The binder covers a patch of the endoribonuclease YoeB where an N-terminal strand meets neighboring helices, a surface rich in aromatic side chains and edged with charged ones. Every structure and binding effect described here is a computational prediction rather than a measurement.

Target sequence: MPYFWSDSAWGDYQYWLSQDKKTLRRVNALLKEISRVGEKPFGKAEILKGTEGLRSVRIDQKNRLVYKVDGDVVRVVSVRGHYSDK

Starting binder: ESLLIRMMRLLEKMIQEGIDPESIAEMRRLMREYEARHGKKGSKEMEDYRKVKRQFRAAAAQYAREQ

Here is the predicted structure of the unmutated complex.
């Protein structure tokens, strides 16, 4: 299942690409797992209550990857910071 | 699979595995085909297409600067 970036997540990804290759590698690894799992439950992901199906996965202590499975695509909402900060 | 999904998959490959002239040419071909089939209707799919196009153009511009 392919993934696709929101404008915000695209900006977050470009930030990591220029500033922190280690975090970028973690983001890429998580996206590969999420893309492979698709609609199935992903053990590393928490379902965000009160949202329209958003899921959150820890990148590190400061950063979360937030996404939603929307039909045949994984929509990446954020890959930097916490979702509430956006 | 839909034409837009094929473009998203190609963009994903370009960003993660690297950009080359063949990938750029293929994406441009897919974009021409998409626009020929869908016209200028306002829809959620067309909004996604505009984002794909914008992200592709940014990636391609960066590739060109690095040559």
């Amino acid at each position: 299942m392919p993934y696709f970036w929101s404008d915000s997540a695209w900006g977050d990804y470009q930030y990591w690409l220029s500033q922190d290759k280690k975090t970028l590698r973690r983001v890429n690894a998580l996206l590969k797992e999420i893309s492979r799992v698709g609609e199935k439950p992903f053990g590393k992901a928490e379902i965000l209550k009160g949202t329209e199906g958003l899921r959150s996965v820890r990148i590190d202590q400061k950063n979360r990857l937030v996404y939603k499975v929307d039909g045949d695509v994984v929509r990446v909402v954020s890959v930097r910071g916490h979702y509430s900060d956006k | 699979e839909s034409l837009l999904i094929r473009m998203m998959r190609l963009l994903e490959k370009m960003i993660q595995e690297g950009i080359d002239p063949e990938s750029i040419a293929e994406m441009r071909r897919l974009m021409r085909e998409y626009e020929a089939r869908h016209g200028k209707k306002g829809s959620k799919e067309m909004e996604d297409y505009r984002k794909v196009k914008r992200q592709f153009r940014a990636a391609a511009a960066q590739y060109a600067r690095e040559q």

This 67-residue minibinder meets the target through helices 1 and 3. All changes are to the binder, and each design is compared with the baseline, the best design so far.

## Design 1

Q: With glutamate in place of Ala58, is binding tightened or loosened?

A: Greatly tightened, by the look of the prediction. On helix 3, alanine only grazes target Trp10, whereas glutamate lies against the ring and hydrogen-bonds to it, which probably explains the gain. This becomes the baseline.

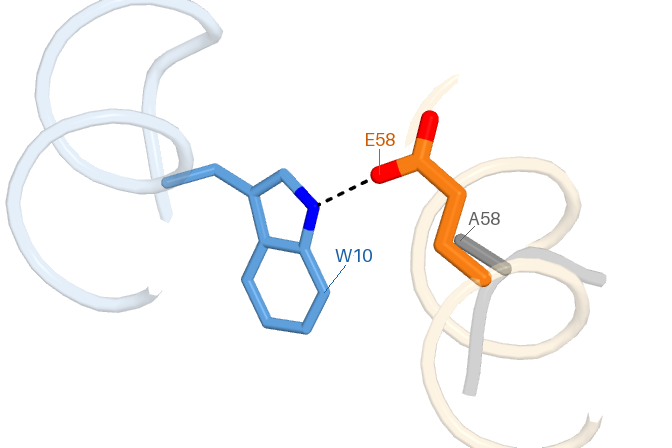
Glutamate (orange) in place of Ala58 (gray), with target Trp10 (blue). Each close-up shows one of several predicted models, with close polar atoms joined by dashes; the text goes by what most predictions agree on, which may be fewer bonds.

## Design 2

Q: What does glutamate in place of Ile15 do to affinity?

A: It lowers predicted affinity sharply. Isoleucine on helix 1 nestles against target Trp10 and Tyr13, and the variant cannot be placed reliably on the target. Burying a charge among these rings is probably costly.

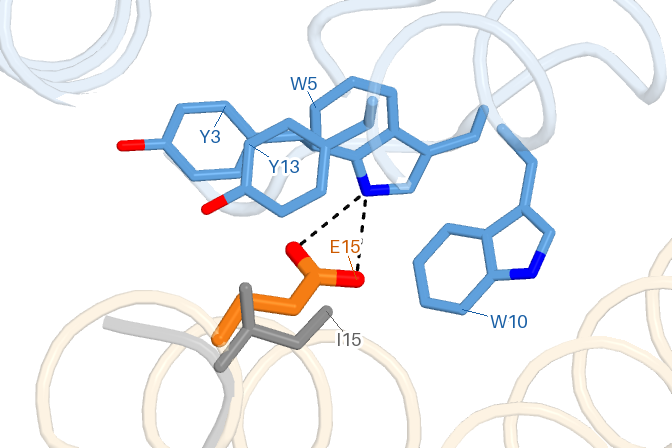
Glutamate in place of Ile15, with target Trp5, Trp10 and Tyr13.

## Design 3

Q: How would you describe the impact of proline in place of Ile15?

A: Negative, as modelled. Proline still touches target Trp10 and Tyr13, so the contacts do not explain the loss. Lacking a backbone amide hydrogen, it may unsettle helix 1.

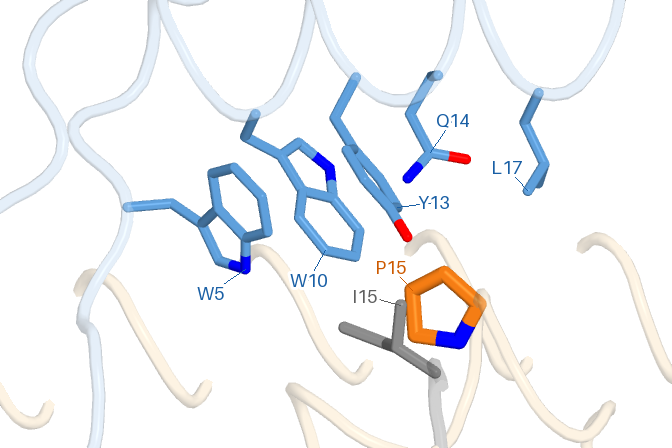
Proline in place of Ile15, with target Trp5, Trp10 and Tyr13.

## Design 4

Q: Is histidine in place of Lys51 an improvement over the baseline?

A: No, it is predicted to be a large step backward. Both side chains reach target Phe4 from helix 3, but contacts slip elsewhere, including binder Gln16's hydrogen bond to target Tyr3 and binder Gln55's packing against target Trp5. The rigid ring may shift how the binder sits.

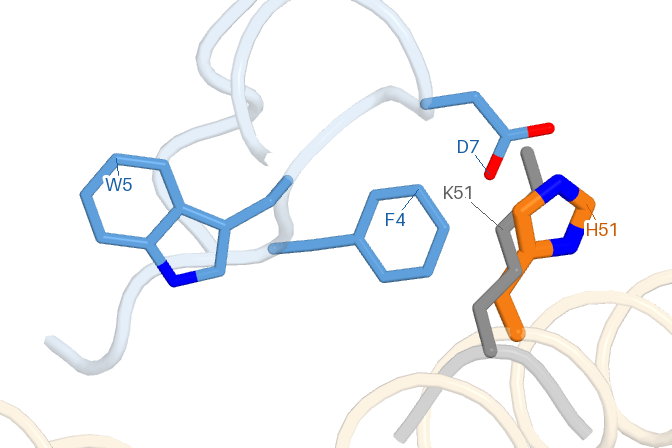
Histidine in place of Lys51, with target Phe4, Trp5 and Asp7.

## Design 5

Q: Any binding penalty from serine in place of Lys51?

A: Yes, a predicted penalty, although contact with target Phe4 persists. Serine, like histidine, lacks lysine's long chain and dependable positive charge, which may suit the space between target Phe4 and Asp7.

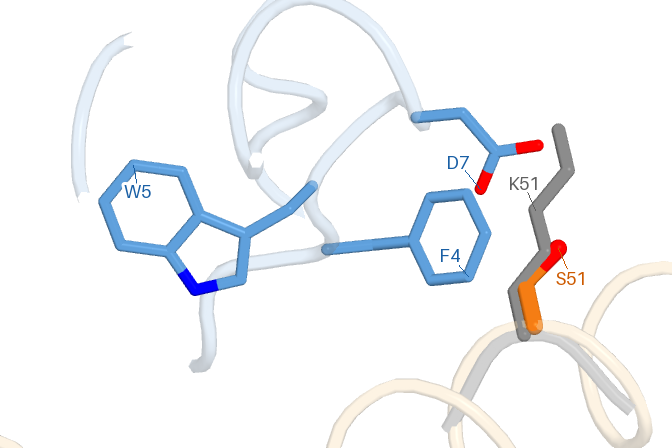
Serine in place of Lys51, with target Phe4, Trp5 and Asp7.

## Design 6

Q: At your best estimate, do glutamine in place of Arg9, methionine in place of Gln16 and histidine in place of Asp48 strengthen, weaken or preserve binding?

A: They weaken it greatly, by this computed estimate, leaving no dependable binding arrangement. In the baseline, Arg9 touches target Pro2, Gln16 hydrogen-bonds to target Tyr3 and Asn28, and Asp48 meets target Phe4 and forms a salt bridge with target Arg75. Losing that bridge may matter, but no change is isolated.

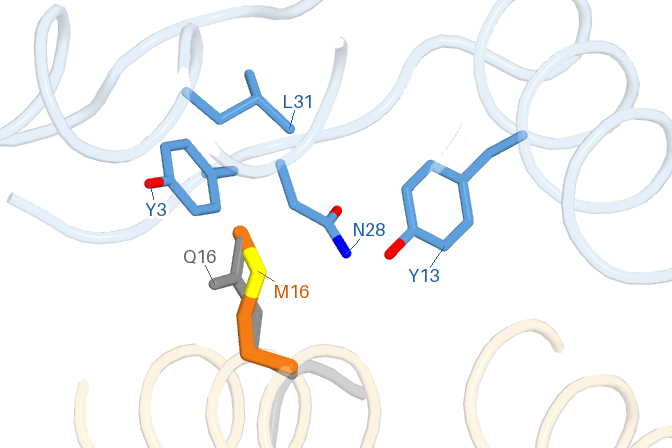
Methionine in place of Gln16, with target Tyr3, Asn28 and Leu31.

## Design 7

Q: With glutamate in place of Lys44, is binding tightened or loosened?

A: Seemingly neither, in the prediction. Lysine on helix 3 sits near the similarly charged target Arg75. Glutamate removes that apparent repulsion but finds no lasting partner, and the baseline stays.

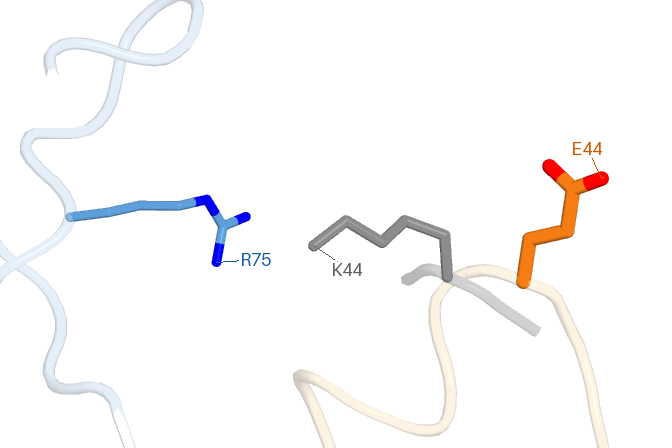
Glutamate in place of Lys44, with target Arg75.

## Design 8

Q: What do phenylalanine in place of Ile5, tyrosine in place of Arg54 and glutamate in place of Gln55 do to affinity?

A: They lower computed affinity steeply, and the binder's placement becomes uncertain. In the baseline, Ile5 touches target Pro2, Arg54 pairs with target Asp7, and Gln55 rests against target Trp5 and Trp10, hydrogen-bonding to the former's backbone. Removing a positive charge and adding a negative one near target Asp7 could hurt, though the effects cannot be separated.

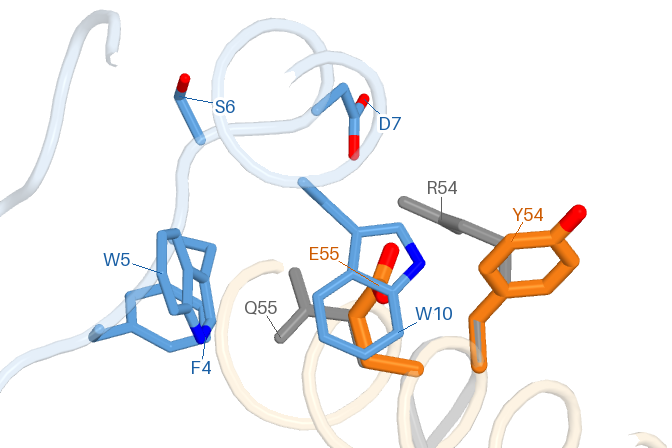
Glutamate in place of Gln55 and tyrosine in place of Arg54, overlaid on the baseline's pose, with target Trp5, Asp7 and Trp10.

## Design 9

Q: How would you describe the impact of serine in place of Gln62?

A: Negligible, as predicted. Glutamine, late in helix 3, only brushes target Gln14, and serine makes no persistent contact, suggesting a peripheral position. The change is not kept.

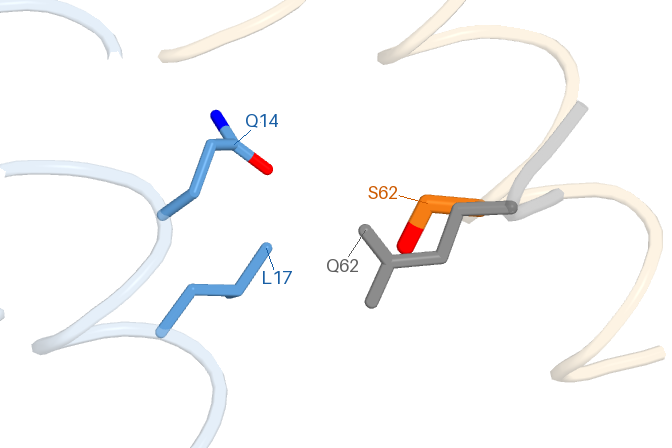
Serine in place of Gln62, with target Gln14 and Leu17.

## Design 10

Q: Is the design with serine in place of Glu12, valine in place of Gln16 and leucine in place of Val52 an improvement?

A: Yes, a predicted improvement. Serine keeps glutamate's contact with target Tyr3 and adds a hydrogen bond to its backbone. Valine trades glutamine's hydrogen bonds for close contact with target Tyr3, Asn28 and Lys32, while leucine maintains position 52's contact with target Phe4. The credit cannot be divided, and all three enter the baseline.

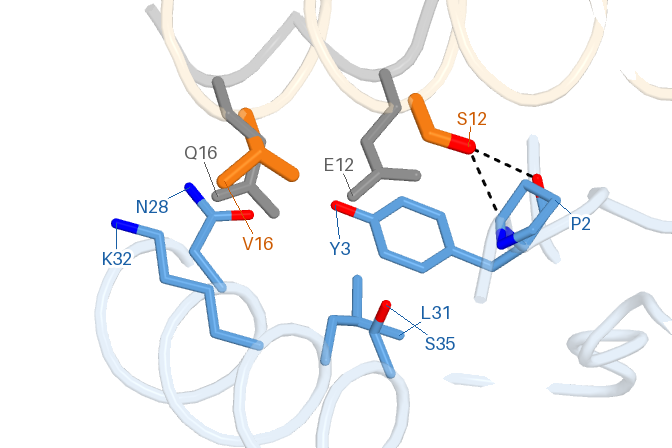
Valine in place of Gln16 and serine in place of Glu12, with target Tyr3, Asn28 and Lys32.

## Design 11

Q: Any binding penalty from alanine in place of Arg9, valine in place of Asp48 and proline in place of Arg54?

A: Yes, a heavy predicted penalty, with no trustworthy model of the complex. The changes remove the arginine beside target Pro2 and the salt-bridge partners of target Arg75 and Asp7. Proline may also distort helix 3, and any of these could contribute.

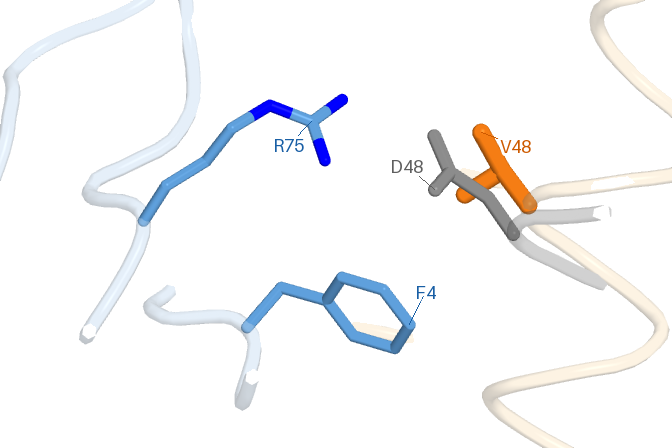
Valine in place of Asp48, overlaid on the baseline's pose, with target Phe4 and Arg75.

## Design 12

Q: Would you estimate that asparagine in place of Arg9, histidine in place of Arg54 and lysine in place of Glu58 strengthen, weaken or preserve binding?

A: They are expected to weaken it severely, and no convincing fit emerges. The original residues touch target Pro2, pair with target Asp7 and hydrogen-bond to target Trp10, respectively. Histidine is mostly neutral and lysine's charged tip cannot accept a hydrogen bond, so several losses may combine.

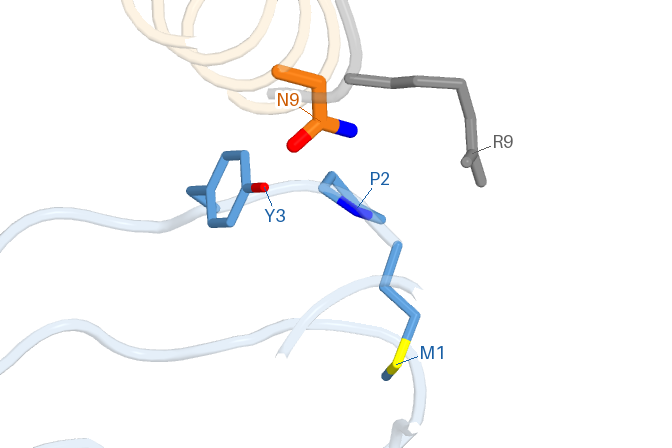
Asparagine in place of Arg9, with target Met1, Pro2 and Tyr3.

## Design 13

Q: With leucine in place of Arg9, is binding tightened or loosened?

A: Loosened, by the look of the model. Both residues lean on target Pro2 from helix 1, so the contacts offer no clear reason. Arginine may better suit this edge of the site.

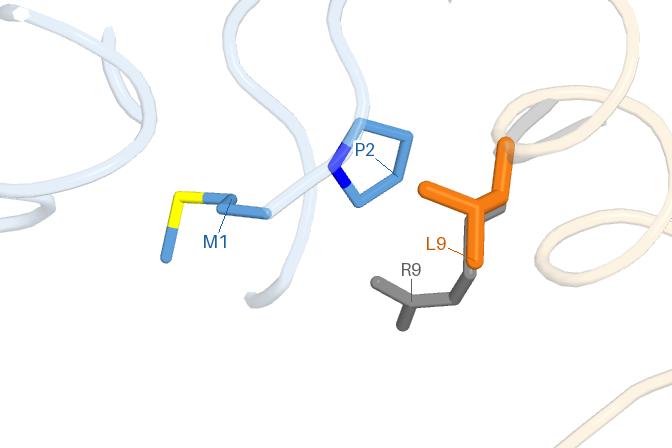
Leucine in place of Arg9, with target Met1 and Pro2.

## Design 14

Q: What do alanine in place of Met8, glutamine in place of Ser12 and alanine in place of Glu58 do to affinity?

A: They lower predicted affinity greatly. Position 8 keeps target Phe4 but loses target Val73, glutamine preserves the bond to target Tyr3's backbone, and position 58 gives up its bond to target Trp10. Design 1 suggests that this last loss matters, though the other changes may contribute.

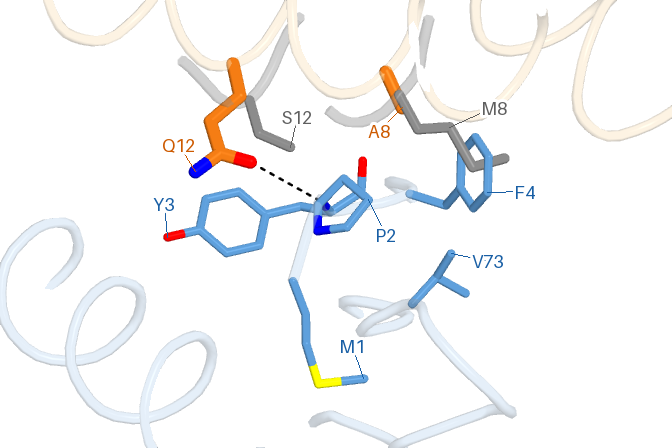
Alanine in place of Met8 and glutamine in place of Ser12, with target Tyr3, Phe4 and Val73.

## Design 15

Q: How would you describe the impact of glutamine in place of Met8?

A: Strongly negative, as computed. Methionine on helix 1 lies against target Phe4 and Val73. Glutamine touches target Pro2, Tyr3 and Phe4, even bonding to Tyr3's backbone, but leaves Val73, while binder Leu52 parts from target Phe4. Polar contacts apparently cannot replace the nonpolar fit here.

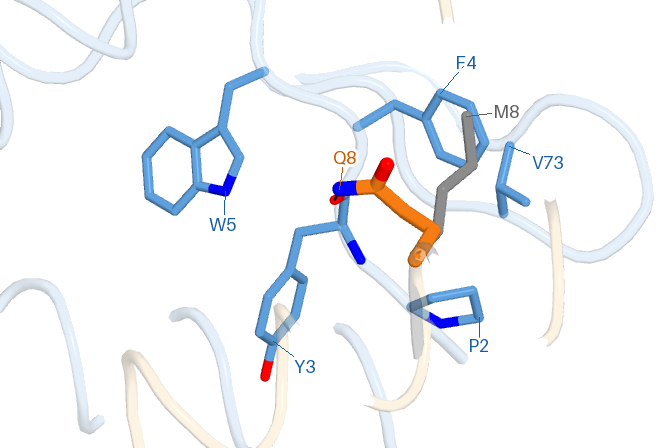
Glutamine in place of Met8, with target Tyr3, Phe4 and Val73.

## Design 16

Q: Is phenylalanine in place of Val16 an improvement over the baseline?

A: Yes, a modelled improvement. On helix 1, phenylalanine retains valine's contacts with target Tyr3 and Asn28 and exchanges target Lys32 for Trp5 and Leu31. A larger hydrophobic side chain probably fills this hollow better. It joins the baseline.

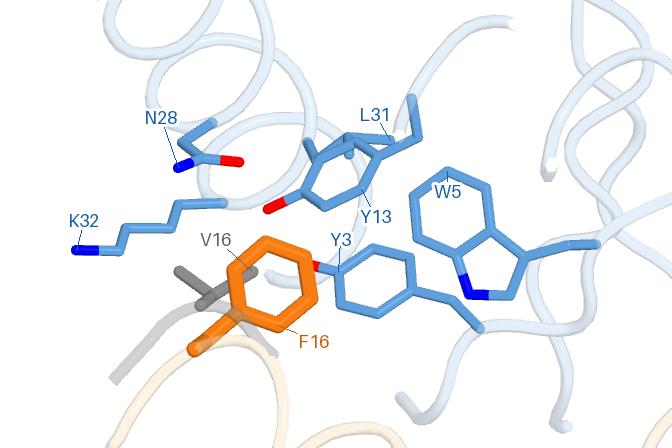
Phenylalanine in place of Val16, with target Tyr3, Trp5, Asn28 and Leu31.

## Design 17

Q: Any binding penalty from aspartate in place of Ser12?

A: None predicted, and no bonus either. Aspartate keeps the bond to target Tyr3's backbone and settles against target Pro2 and Tyr3. Binder Phe16 and Gln55 lose packing against target Trp5, perhaps offsetting this. Serine stays.

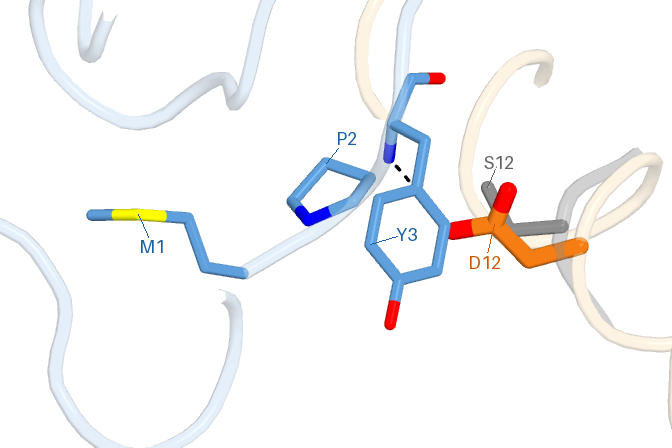
Aspartate in place of Ser12, with target Met1, Pro2 and Tyr3.

## Design 18

Q: Could you estimate whether methionine in place of Phe16 strengthens, weakens or preserves binding?

A: Preserves it, by this computed estimate. Methionine touches target Tyr3, Asn28 and Lys32 but misses target Trp5 and Leu31. Those are the partners valine has in design 10, so hydrophobic bulk may matter more than a ring or any particular contact. Phenylalanine stays.

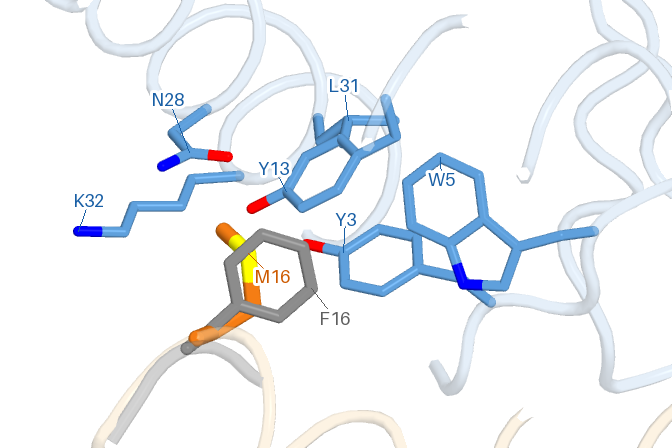
Methionine in place of Phe16, with target Tyr3, Asn28 and Lys32.

## What this target wants

Design 16 is the best overall, predicted to bind far better than the start. It carries serine in place of Glu12, phenylalanine in place of Gln16, leucine in place of Val52 and glutamate in place of Ala58.

Final binder: ESLLIRMMRLLSKMIFEGIDPESIAEMRRLMREYEARHGKKGSKEMEDYRKLKRQFREAAAQYAREQ

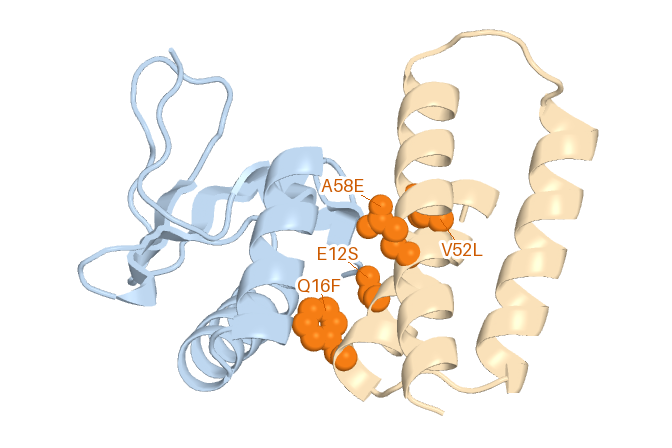
The final complex, with the target pale blue, the binder pale orange and side chains that differ from the start as orange spheres.

On binder helix 1, the predictions favor a hydrophobic face: methionine at 8 against target Phe4 and Val73, isoleucine at 15 against target Trp10 and Tyr13, and phenylalanine or methionine at 16 beside target Tyr3. Serine or aspartate at 12 bonds to the target's backbone, and arginine outperforms leucine at 9.

On helix 3, they favor glutamate at 58 for target Trp10 and lysine at 51 beside target Phe4. Binder Asp48, Arg54 and Gln55 also look worth keeping for their bonds to target Arg75, Asp7 and Trp5, respectively, although they are changed only in combinations. Binder positions 44 and 62 tolerate the changes tried.

The predictions argue against polar or charged replacements at 8 and 15, proline within the contacting helices, and shorter side chains at 51.